Client: The target is a Skp1-related protein from Caenorhabditis: MNTTYAAQADDRHTNYIIQTLNGDQFKVTFKILGQSITFANAISKNHSESTPIRVPQIDTPTMEKVLEWCSRHKDDAPYNMNRKNKRPLVLPRWDKAFFDDMSSQQLFDVLSAVTHLKIPKLMDYMCKIIGTFASKKTSEDLKLLFEDNEGAGPASDQPGPSTA

The starting binder is an antibody Fv: VH: QVQLQQWGAGLLKPSETLSLTCAVYGVPINSRFLYWIRQPPGKGLEWIGEIRRTRTTNYNPSLKSRVTISVDTSKNQFSLKLSSVTAADTAVYYCARDFFTLFYASDHYKVIWGQGTMVTVSS VL: DIQMTQSPSSLSASVGDRVTITCRASQSVDNELNWYQQKPGKAPKLLIYAARNLLSGVPSRFSGSGSGTDFTLTISSLQPEDFATYYCQQDFSAHMTFGQGTKLEIK

Predicted structure:
């Protein structure tokens, strides 16, 4: 067996380069990227540390949000993906704030990215927040949430929080 | 290196308004959480409240009617006002913030604290 | 609000001792439990976040365990610089709360 980081035995601190739709690059540890099944699989196929992992499906603002969440959670205990018929999931305050501070467009862009990247814990959190949002809204509010995401390109031009 | 420096009047009379300012150095103030915490002499820590990037505030229920936390983005500062003080408000007051760096994924600070300001409410 | 109860309130120990401090939450905080160290005249210093994760630069003699309502901070071999007050703090609910503190003194 030969891997690009095999000169050292510990791969959790090895850095990899991610390239977004926009061509922007991020140098990120495996400890962060390994939360994504998609990135973990790409790396396990002997991906070179010097060659960017290209992610043309995801723009830079969206990747920044995903990486922020993954960085916050890089030291979590292993996530149990087995869910029972009823499993109460209460989001911690940081995670609630993380999603509450997103516009509808950002939320849908991140959801799409997480679906592609296959990040189980983040997906479960997003399903919970979207379900909570949907249960509290009228049909018009739900239409705005989903239609805004459909009408905006893959990139957000907002420099930060979009709501007042 | 990210640092917080805080200041404000340290001696107040009952019924006055406590006013403290915290300046953020090294990064823009655009943080997910900006906190105020206090510690009465010889006692434990009490969360006063927070303000988020979106300017949404969240306050300790026991203090909520008297607390205002605000941000001045142009000065890279945030502040605490606590109205109608009494001797029970005598404490060391700390500002704090979360710290997040996206680039080069490091094991960085989660919460950064100011140096503390002793506030005494005289009789 | 979620109350955090630490035990013991104070503790005397010798350099080299194994020290255990416990923290109980009045309701589940999942893993969102932090441990702080505070020395006199200084701001609190975060040691452990999310129950078990040491911050960079924190000595490996510190460890955290637990989930839900019951949490433990352990110092495996006490050093002179470890004499301080320790606080647990839940970061789960909207209203952050701290334990009352455990003062660790040299014996």
């Amino acid at each position: 067996m030969n891997t690009t980081y095999a000169a050292q035995a510990d791969d959790r601190h090895t850095n990899y380069i991610i390239q977004t739709l926009n061509g922007d690059q991020f140098k990120v540890t495996f400890k962060i990227l390994g939360q994504s099944i998609t990135f973990a699989n790409a790396i396990s196929k002997n991906h070179s540390e010097s060659t960017p992992i290209r992610v043309p499906q995801i723009d830079t603002p969206t990747m920044e949000k995903v990486l922020e969440w993954c960085s916050r959670h890089k030291d979590d205990a292993p996530y149990n993906m087995n869910r029972k018929n009823k499993r109460p999931l209460v989001l911690p305050r940081w995670d609630k704030a993380f999603f509450d501070d997103m516009s509808s467009q950002q939320l849908f862009d991140v959801l799409s990215a997480v679906t592609h990247l296959k990040i189980p814990k983040l997906m479960d959190y997003m399903c919970k927040i979207i379900g909570t949002f949907a249960s509290k809204k009228t049909s018009e509010d739900l239409k705005l949430l989903f239609e805004d995401n459909e009408g905006a390109g893959p990139a957000s031009d907002q420099p930060g929080p979009s709501t007042a | 290196q990210v640092q917080l420096q805080q200041w404000g009047a340290g001696l107040l009379k009952p019924s006055e308004t406590l006013s403290l300012t915290c300046a953020v150095y090294g990064v823009p103030i655009n943080s997910r959480f900006l906190y105020w915490i206090r510690q009465p002499p010889g006692k434990g820590l009490e969360w006063i409240g927070e303000i988020r990037r979106t300017r949404t505030t969240n306050y300790n229920p026991s203090l909520k009617s008297r607390v205002t936390i605000s941000v001045d983005t142009s000065k890279n500062q945030f502040s605490l006002k606590l109205s109608s003080v009494t001797a029970a408000d005598t404490a060391v007051y700390y500002c704090a913030r979360d710290f997040f760096t996206l680039f080069y994924a490091s094991d960085h600070y989660k919460v950064i604290w100011g140096q503390g300001t002793m506030v005494t409410v005289s009789s | 609000d979620i109350q955090m109860t630490q035990s013991p309130s104070s503790l005397s120990a010798s350099v080299g001792d194994r020290v255990t401090i416990t923290c109980r939450a009045s309701q589940s905080v999942d893993n969102e439990l932090n441990w702080y160290q505070q020395k006199p005249g200084k701001a609190p210093k975060l040691l452990i976040y999310a129950a078990r994760n040491l911050l960079s630069g924190v000595p490996s003699r510190f460890s955290g365990s637990g989930s839900g309502t019951d949490f433990t901070l352990t110092i495996s071999s006490l050093q002179p610089e470890d004499f301080a007050t320790y606080y647990c703090q839940q970061d789960f609910s909207a209203h952050m709360t701290f334990g009352q503190g455990t003062k660790l003194e040299i014996k």

Where do they meet?

Consultant: Mainly along helical target residues from Glu64 to His73 and from Arg93 to Asp101, plus nearby loops and the strand residues Phe26 and Lys27. All structures and binding changes here come from computation, not measurement. H: and L: mark the antibody's heavy and light chains, each numbered sequentially, and unprefixed residues are the target's. Each trial is compared with the incumbent, the best design so far.

Client: Does changing L: glutamate 32 to tyrosine improve complementarity at the interface?

Consultant: Yes, predicted binding improves. In CDR-L1, L:Glu32 forms a salt bridge with Arg72 but sits near the like-charged Asp95. Tyrosine keeps a contact with Pro92, rests against Arg72 and hydrogen-bonds to His73 and Asp95. Relief of the repulsion probably helps. This design becomes the incumbent.

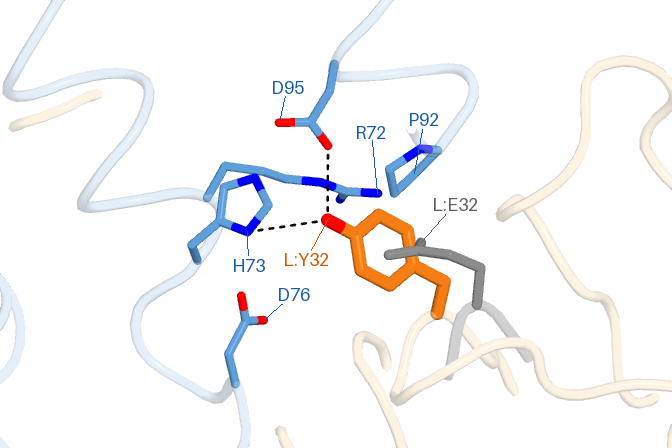
L: glutamate 32 to tyrosine, with the old side chain gray, the new one orange, and target residues Arg72, His73, Pro92 and Asp95 blue. Dashes in these pictures mark polar contacts in a single prediction; some don't hold up in repeat predictions, and the text doesn't count them.

Client: Tell me if L: aspartate 91 to asparagine compromises binding.

Consultant: Yes, predicted binding is compromised. L:Asp91, in CDR-L3, pairs with Arg72, whereas asparagine only grazes Arg72 and Arg93. The side chains are similar in shape, so the lost charge is the likely cause. Aspartate stays.

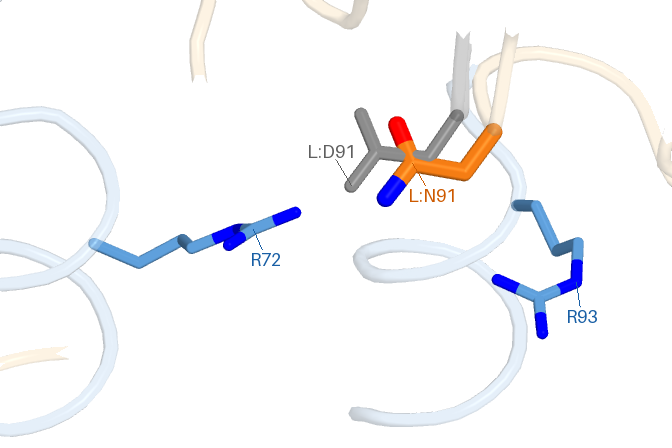
L: aspartate 91 to asparagine, with Arg72 and Arg93.

Client: Is H: phenylalanine 100 to leucine a favourable substitution?

Consultant: It is predicted to be neutral. The CDR-H3 ring lies against Glu68 and Arg72, while the smaller leucine just brushes Ser71, Arg72 and Trp94. New light-chain contacts with Arg93 may compensate. With no clear gain, the incumbent stands.

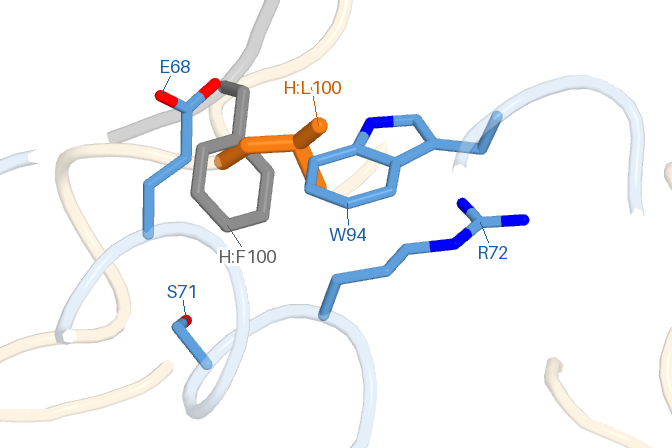
H: phenylalanine 100 to leucine, with Glu68, Ser71, Arg72 and Trp94.

Client: If we change L: phenylalanine 92 to tyrosine, do we lose affinity?

Consultant: No, predicted affinity is kept. L:Phe92, in CDR-L3, covers Val90 and Pro92, and its backbone hydrogen-bonds to that of Arg93. Tyrosine loses Val90 but keeps the rest, and its hydroxyl finds no partner. Phenylalanine remains.

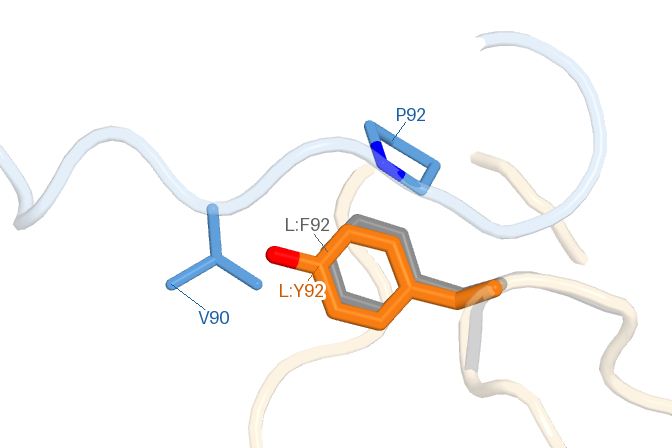
L: phenylalanine 92 to tyrosine, with Val90 and Pro92.

Client: Does H: arginine 32 to lysine weaken or strengthen the grip on the target?

Consultant: Neither, the modelled grip is essentially unchanged. H:Arg32, in CDR-H1, bridges Glu68 and Asp101 and leans on Trp94, Ala97 and Phe98. Lysine retains Glu68 and Trp94, and both side chains sit near the like-charged Lys65. A positive charge paired with Glu68 may be enough. We keep arginine.

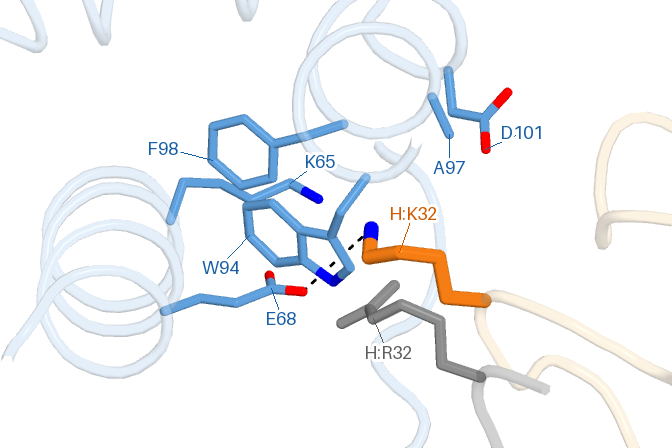
H: arginine 32 to lysine, with Lys65, Glu68, Trp94 and Asp101.

Client: Does L: tyrosine 32 to histidine improve the fit?

Consultant: No, predicted binding is about the same. Histidine holds on to Pro92 but gives up the Arg72 contact and the hydrogen bonds to His73 and Asp95. That suggests the earlier gain owes more to replacing glutamate with an uncharged ring than to those bonds. Tyrosine stays.

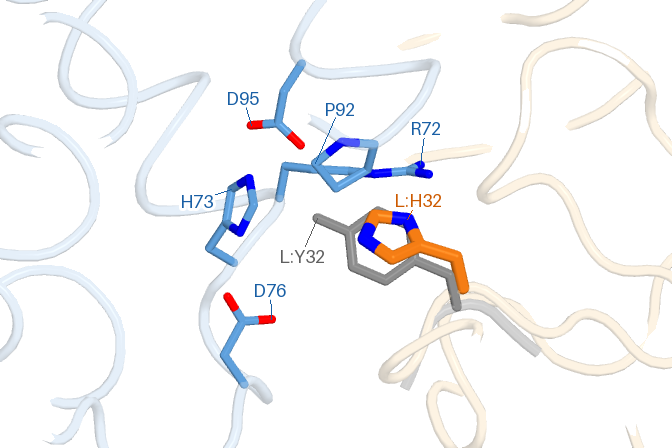
L: tyrosine 32 to histidine, with Arg72, His73, Pro92 and Asp95.

Client: Tell me whether L: phenylalanine 92 to tryptophan compromises binding.

Consultant: No, binding is expected to stay intact. Tryptophan reproduces the contacts with Val90 and Pro92 and the backbone bond to Arg93. This nonpolar patch seems to accept various aromatic rings without rewarding extra size. The incumbent is unchanged.

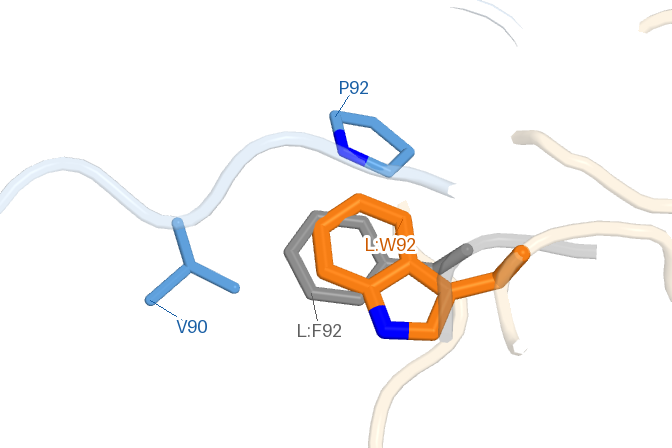
L: phenylalanine 92 to tryptophan, with Val90 and Pro92.

Client: Would L: methionine 96 to tryptophan be favourable?

Consultant: The prediction is neither favourable nor harmful. L:Met96, in CDR-L3, scarcely reaches Arg93, while tryptophan sits against it. L:Asp91 also gains a salt bridge with Arg93, and L:Tyr32 trades its bond to Asp95 for one to Asp76. The rearrangement brings no clear benefit and is not adopted.

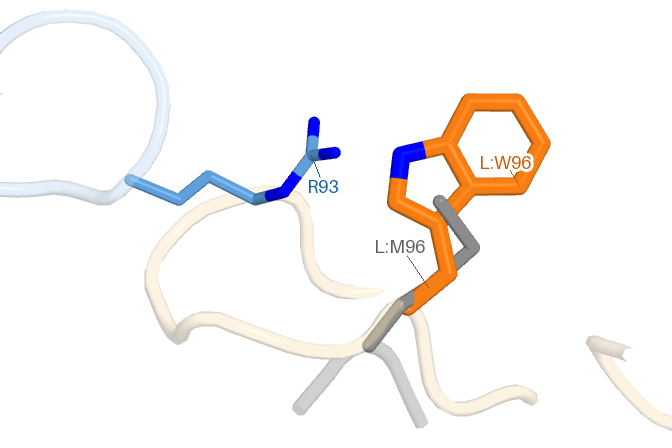
L: methionine 96 to tryptophan, with Arg93.

Client: If we change H: arginine 52 to phenylalanine, do we lose affinity?

Consultant: Yes, predicted affinity falls. In the incumbent, this CDR-H2 arginine touches Ala97 and forms a salt bridge with Asp100. Phenylalanine lies against Ala97, Asp100 and Asp101, but a nonpolar ring is probably a poor neighbour for those carboxylates. H:Arg32 also loses contact with Phe98. Arginine is retained.

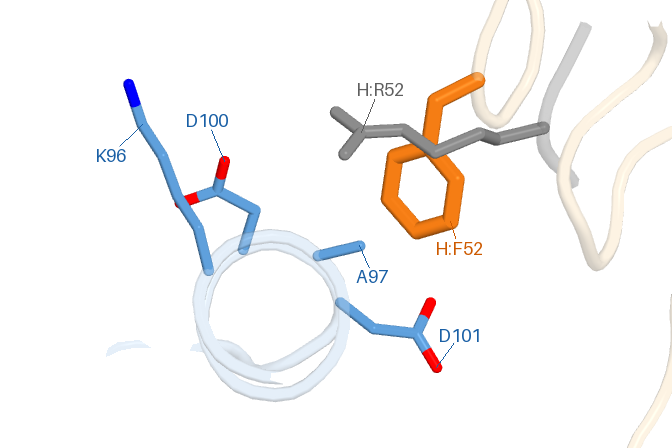
H: arginine 52 to phenylalanine, with Ala97, Asp100 and Asp101.

Client: Does H: leucine 102 to lysine weaken or strengthen the grip?

Consultant: It weakens the modelled grip. H:Leu102, in CDR-H3, makes a hydrophobic contact with Leu67. Lysine abandons it and only skims Glu64, forming no salt bridge. Although H:Tyr104 picks up Leu67, the spot appears to prefer a nonpolar residue, so leucine stays.

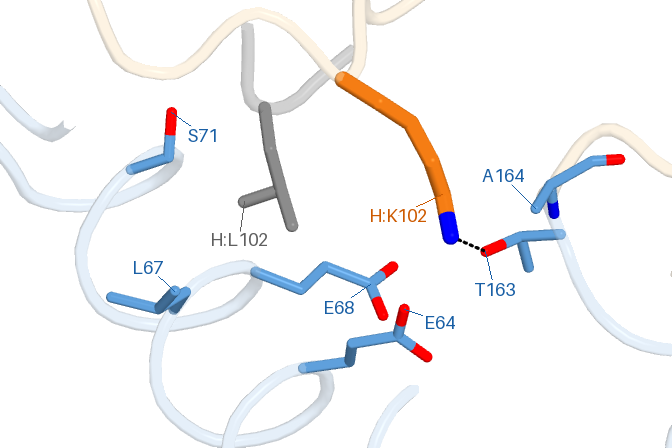
H: leucine 102 to lysine, with Glu64, Leu67, Glu68 and Ser71.

Client: Does L: methionine 96 to leucine improve complementarity?

Consultant: Yes, computed binding improves. Leucine settles against Arg93, where methionine makes only glancing contact. Tryptophan reaches Arg93 too without a gain, so contact alone doesn't explain this; the compact, branched shape may simply fit better. This is the new incumbent, carrying L:Tyr32 and L:Leu96.

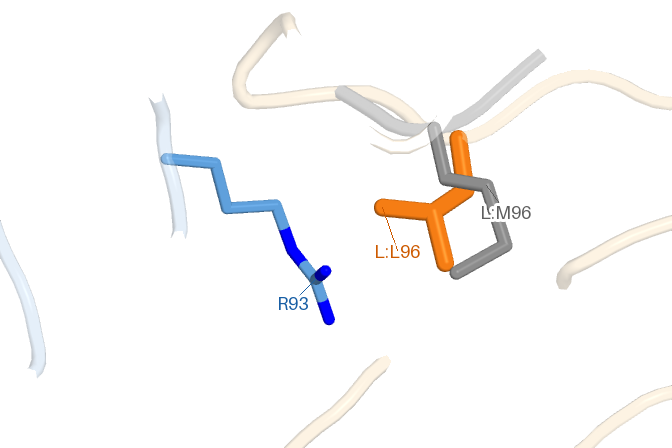
L: methionine 96 to leucine, with Arg93.

Client: Tell me if L: alanine 94 to aspartate compromises binding.

Consultant: It doesn't; it greatly strengthens predicted binding. L:Ala94, in CDR-L3, hardly meets Arg93, whereas aspartate forms a salt bridge with Lys96. The binder also shifts, bringing H:Thr54 against Asp100 and H:Tyr104 against Lys27, though H:Arg52 now nears the like-charged Arg93. The new charge pair is the likely driver, perhaps helped by the repositioning. L:Asp94 joins the incumbent.

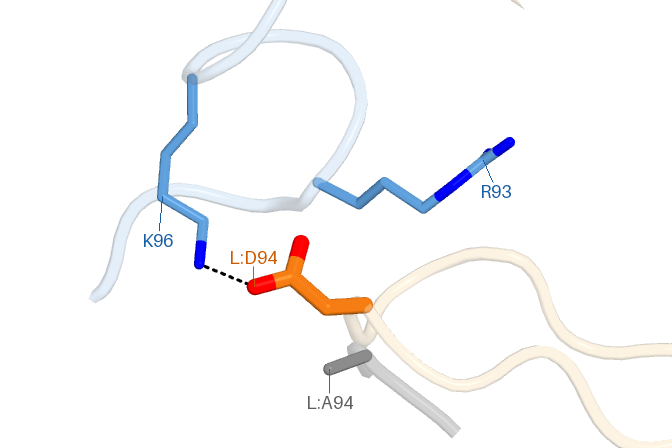
L: alanine 94 to aspartate, with Arg93 and Lys96.

Client: Is H: arginine 32 to leucine a favourable change?

Consultant: No, it is predicted to be unfavourable. Leucine touches Trp94, Ala97 and Asp101 and escapes the repulsion from Lys65, but forfeits the salt bridges with Glu68 and Asp101. Since lysine is tolerated in the earlier trial, positive charge seems to be what counts. The incumbent keeps arginine.

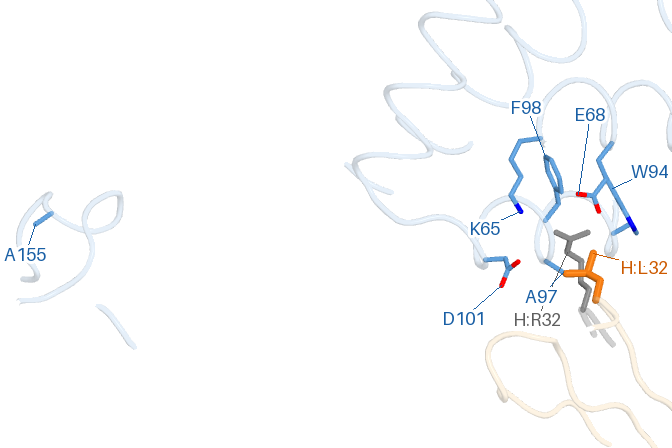
H: arginine 32 to leucine, with Glu68, Trp94, Ala97 and Asp101.

Client: If we change L: leucine 96 to arginine, do we lose affinity?

Consultant: Yes, predicted affinity falls sharply. Arginine still contacts Arg93, as leucine does, but presses one positive charge against another. The hydrogen bond from H:Tyr35 to Arg93 also disappears. Repulsion probably unsettles this part of the interface, and leucine stays.

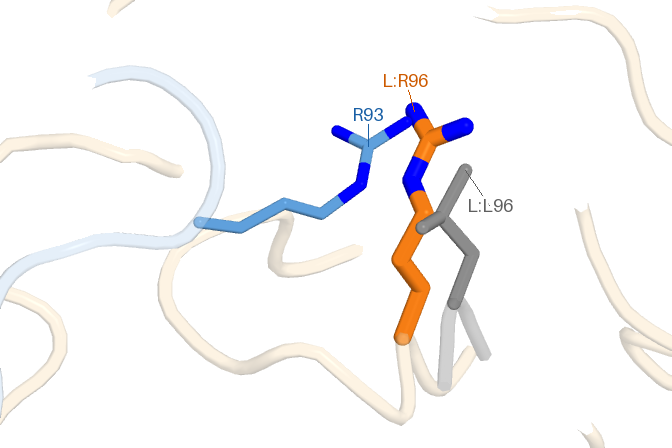
L: leucine 96 to arginine, with Arg93.

Client: Does H: serine 31 to arginine weaken or strengthen the grip?

Consultant: It is predicted to weaken it. Neither residue makes a lasting target contact from this CDR-H1 position. Elsewhere, H:Arg52 gains a salt bridge with Asp100 and H:Phe103 replaces H:Leu102 against Phe26, but the contacts offer no clear explanation for the loss. Serine remains.

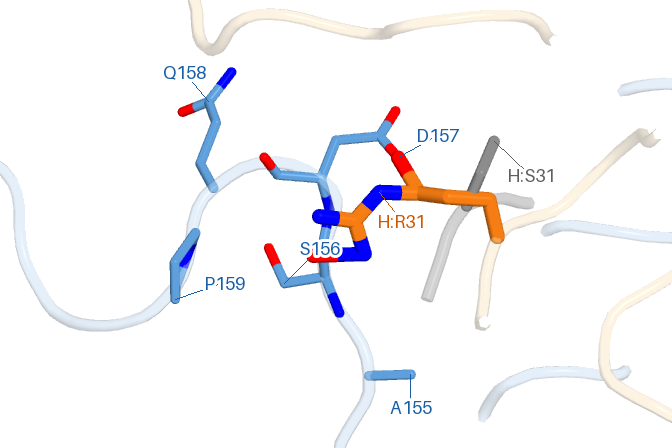
H: serine 31 to arginine, with the target's Ala155 to Pro159.

Client: Does L: leucine 96 to lysine improve the fit at the interface?

Consultant: No, predicted binding is much worse. Lysine replaces leucine's neutral contact with a like charge against Arg93. The binder shifts, and H:Tyr35 again loses its bond to that residue. With arginine behaving similarly, charge is the probable culprit. The incumbent stands.

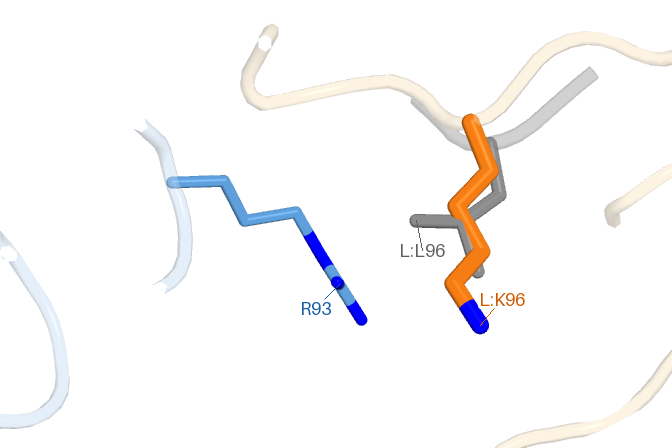
L: leucine 96 to lysine, with Arg93.

Client: Which design is best overall?

Consultant: The one combining L: glutamate 32 to tyrosine, L: methionine 96 to leucine and L: alanine 94 to aspartate. It is predicted to bind far better than the start, and its interface is modelled with confidence.

Its sequence is: VH: QVQLQQWGAGLLKPSETLSLTCAVYGVPINSRFLYWIRQPPGKGLEWIGEIRRTRTTNYNPSLKSRVTISVDTSKNQFSLKLSSVTAADTAVYYCARDFFTLFYASDHYKVIWGQGTMVTVSS VL: DIQMTQSPSSLSASVGDRVTITCRASQSVDNYLNWYQQKPGKAPKLLIYAARNLLSGVPSRFSGSGSGTDFTLTISSLQPEDFATYYCQQDFSDHLTFGQGTKLEIK

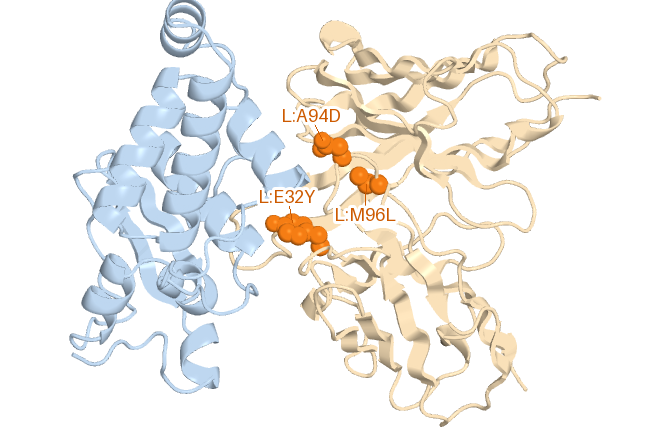
The whole final complex, with the target pale blue, the binder pale orange and the side chains that differ from the start as orange spheres.

Client: What does this target want from a binder?

Consultant: The predictions favour matching its charges patch by patch. Its basic residues suit acidic partners: L:Asp94 for Lys96, H:Glu50 for Arg93, and L:Asp91 near Arg72, although that last salt bridge is not evident in the final model. Arg93 also takes a hydrogen bond from H:Tyr35 and suits a compact nonpolar neighbour, L:Leu96.

The acidic Glu68, Asp100 and Asp101 favour positive residues nearby, notably arginine or lysine at H:32. Arginine also does better than phenylalanine at H:52, though its pairing with Asp100 comes and goes. The remaining patches suit uncharged side chains: tyrosine or histidine at L:32, an aromatic ring at L:92 over Pro92, and leucine at H:102 against Leu67. H:100 accepts phenylalanine or leucine.

Above all, the predictions argue against a positive charge at L:96, beside Arg93. They also disfavour glutamate at L:32, lysine at H:102, arginine at H:31, and removing the charge at L:91, H:32 or H:52.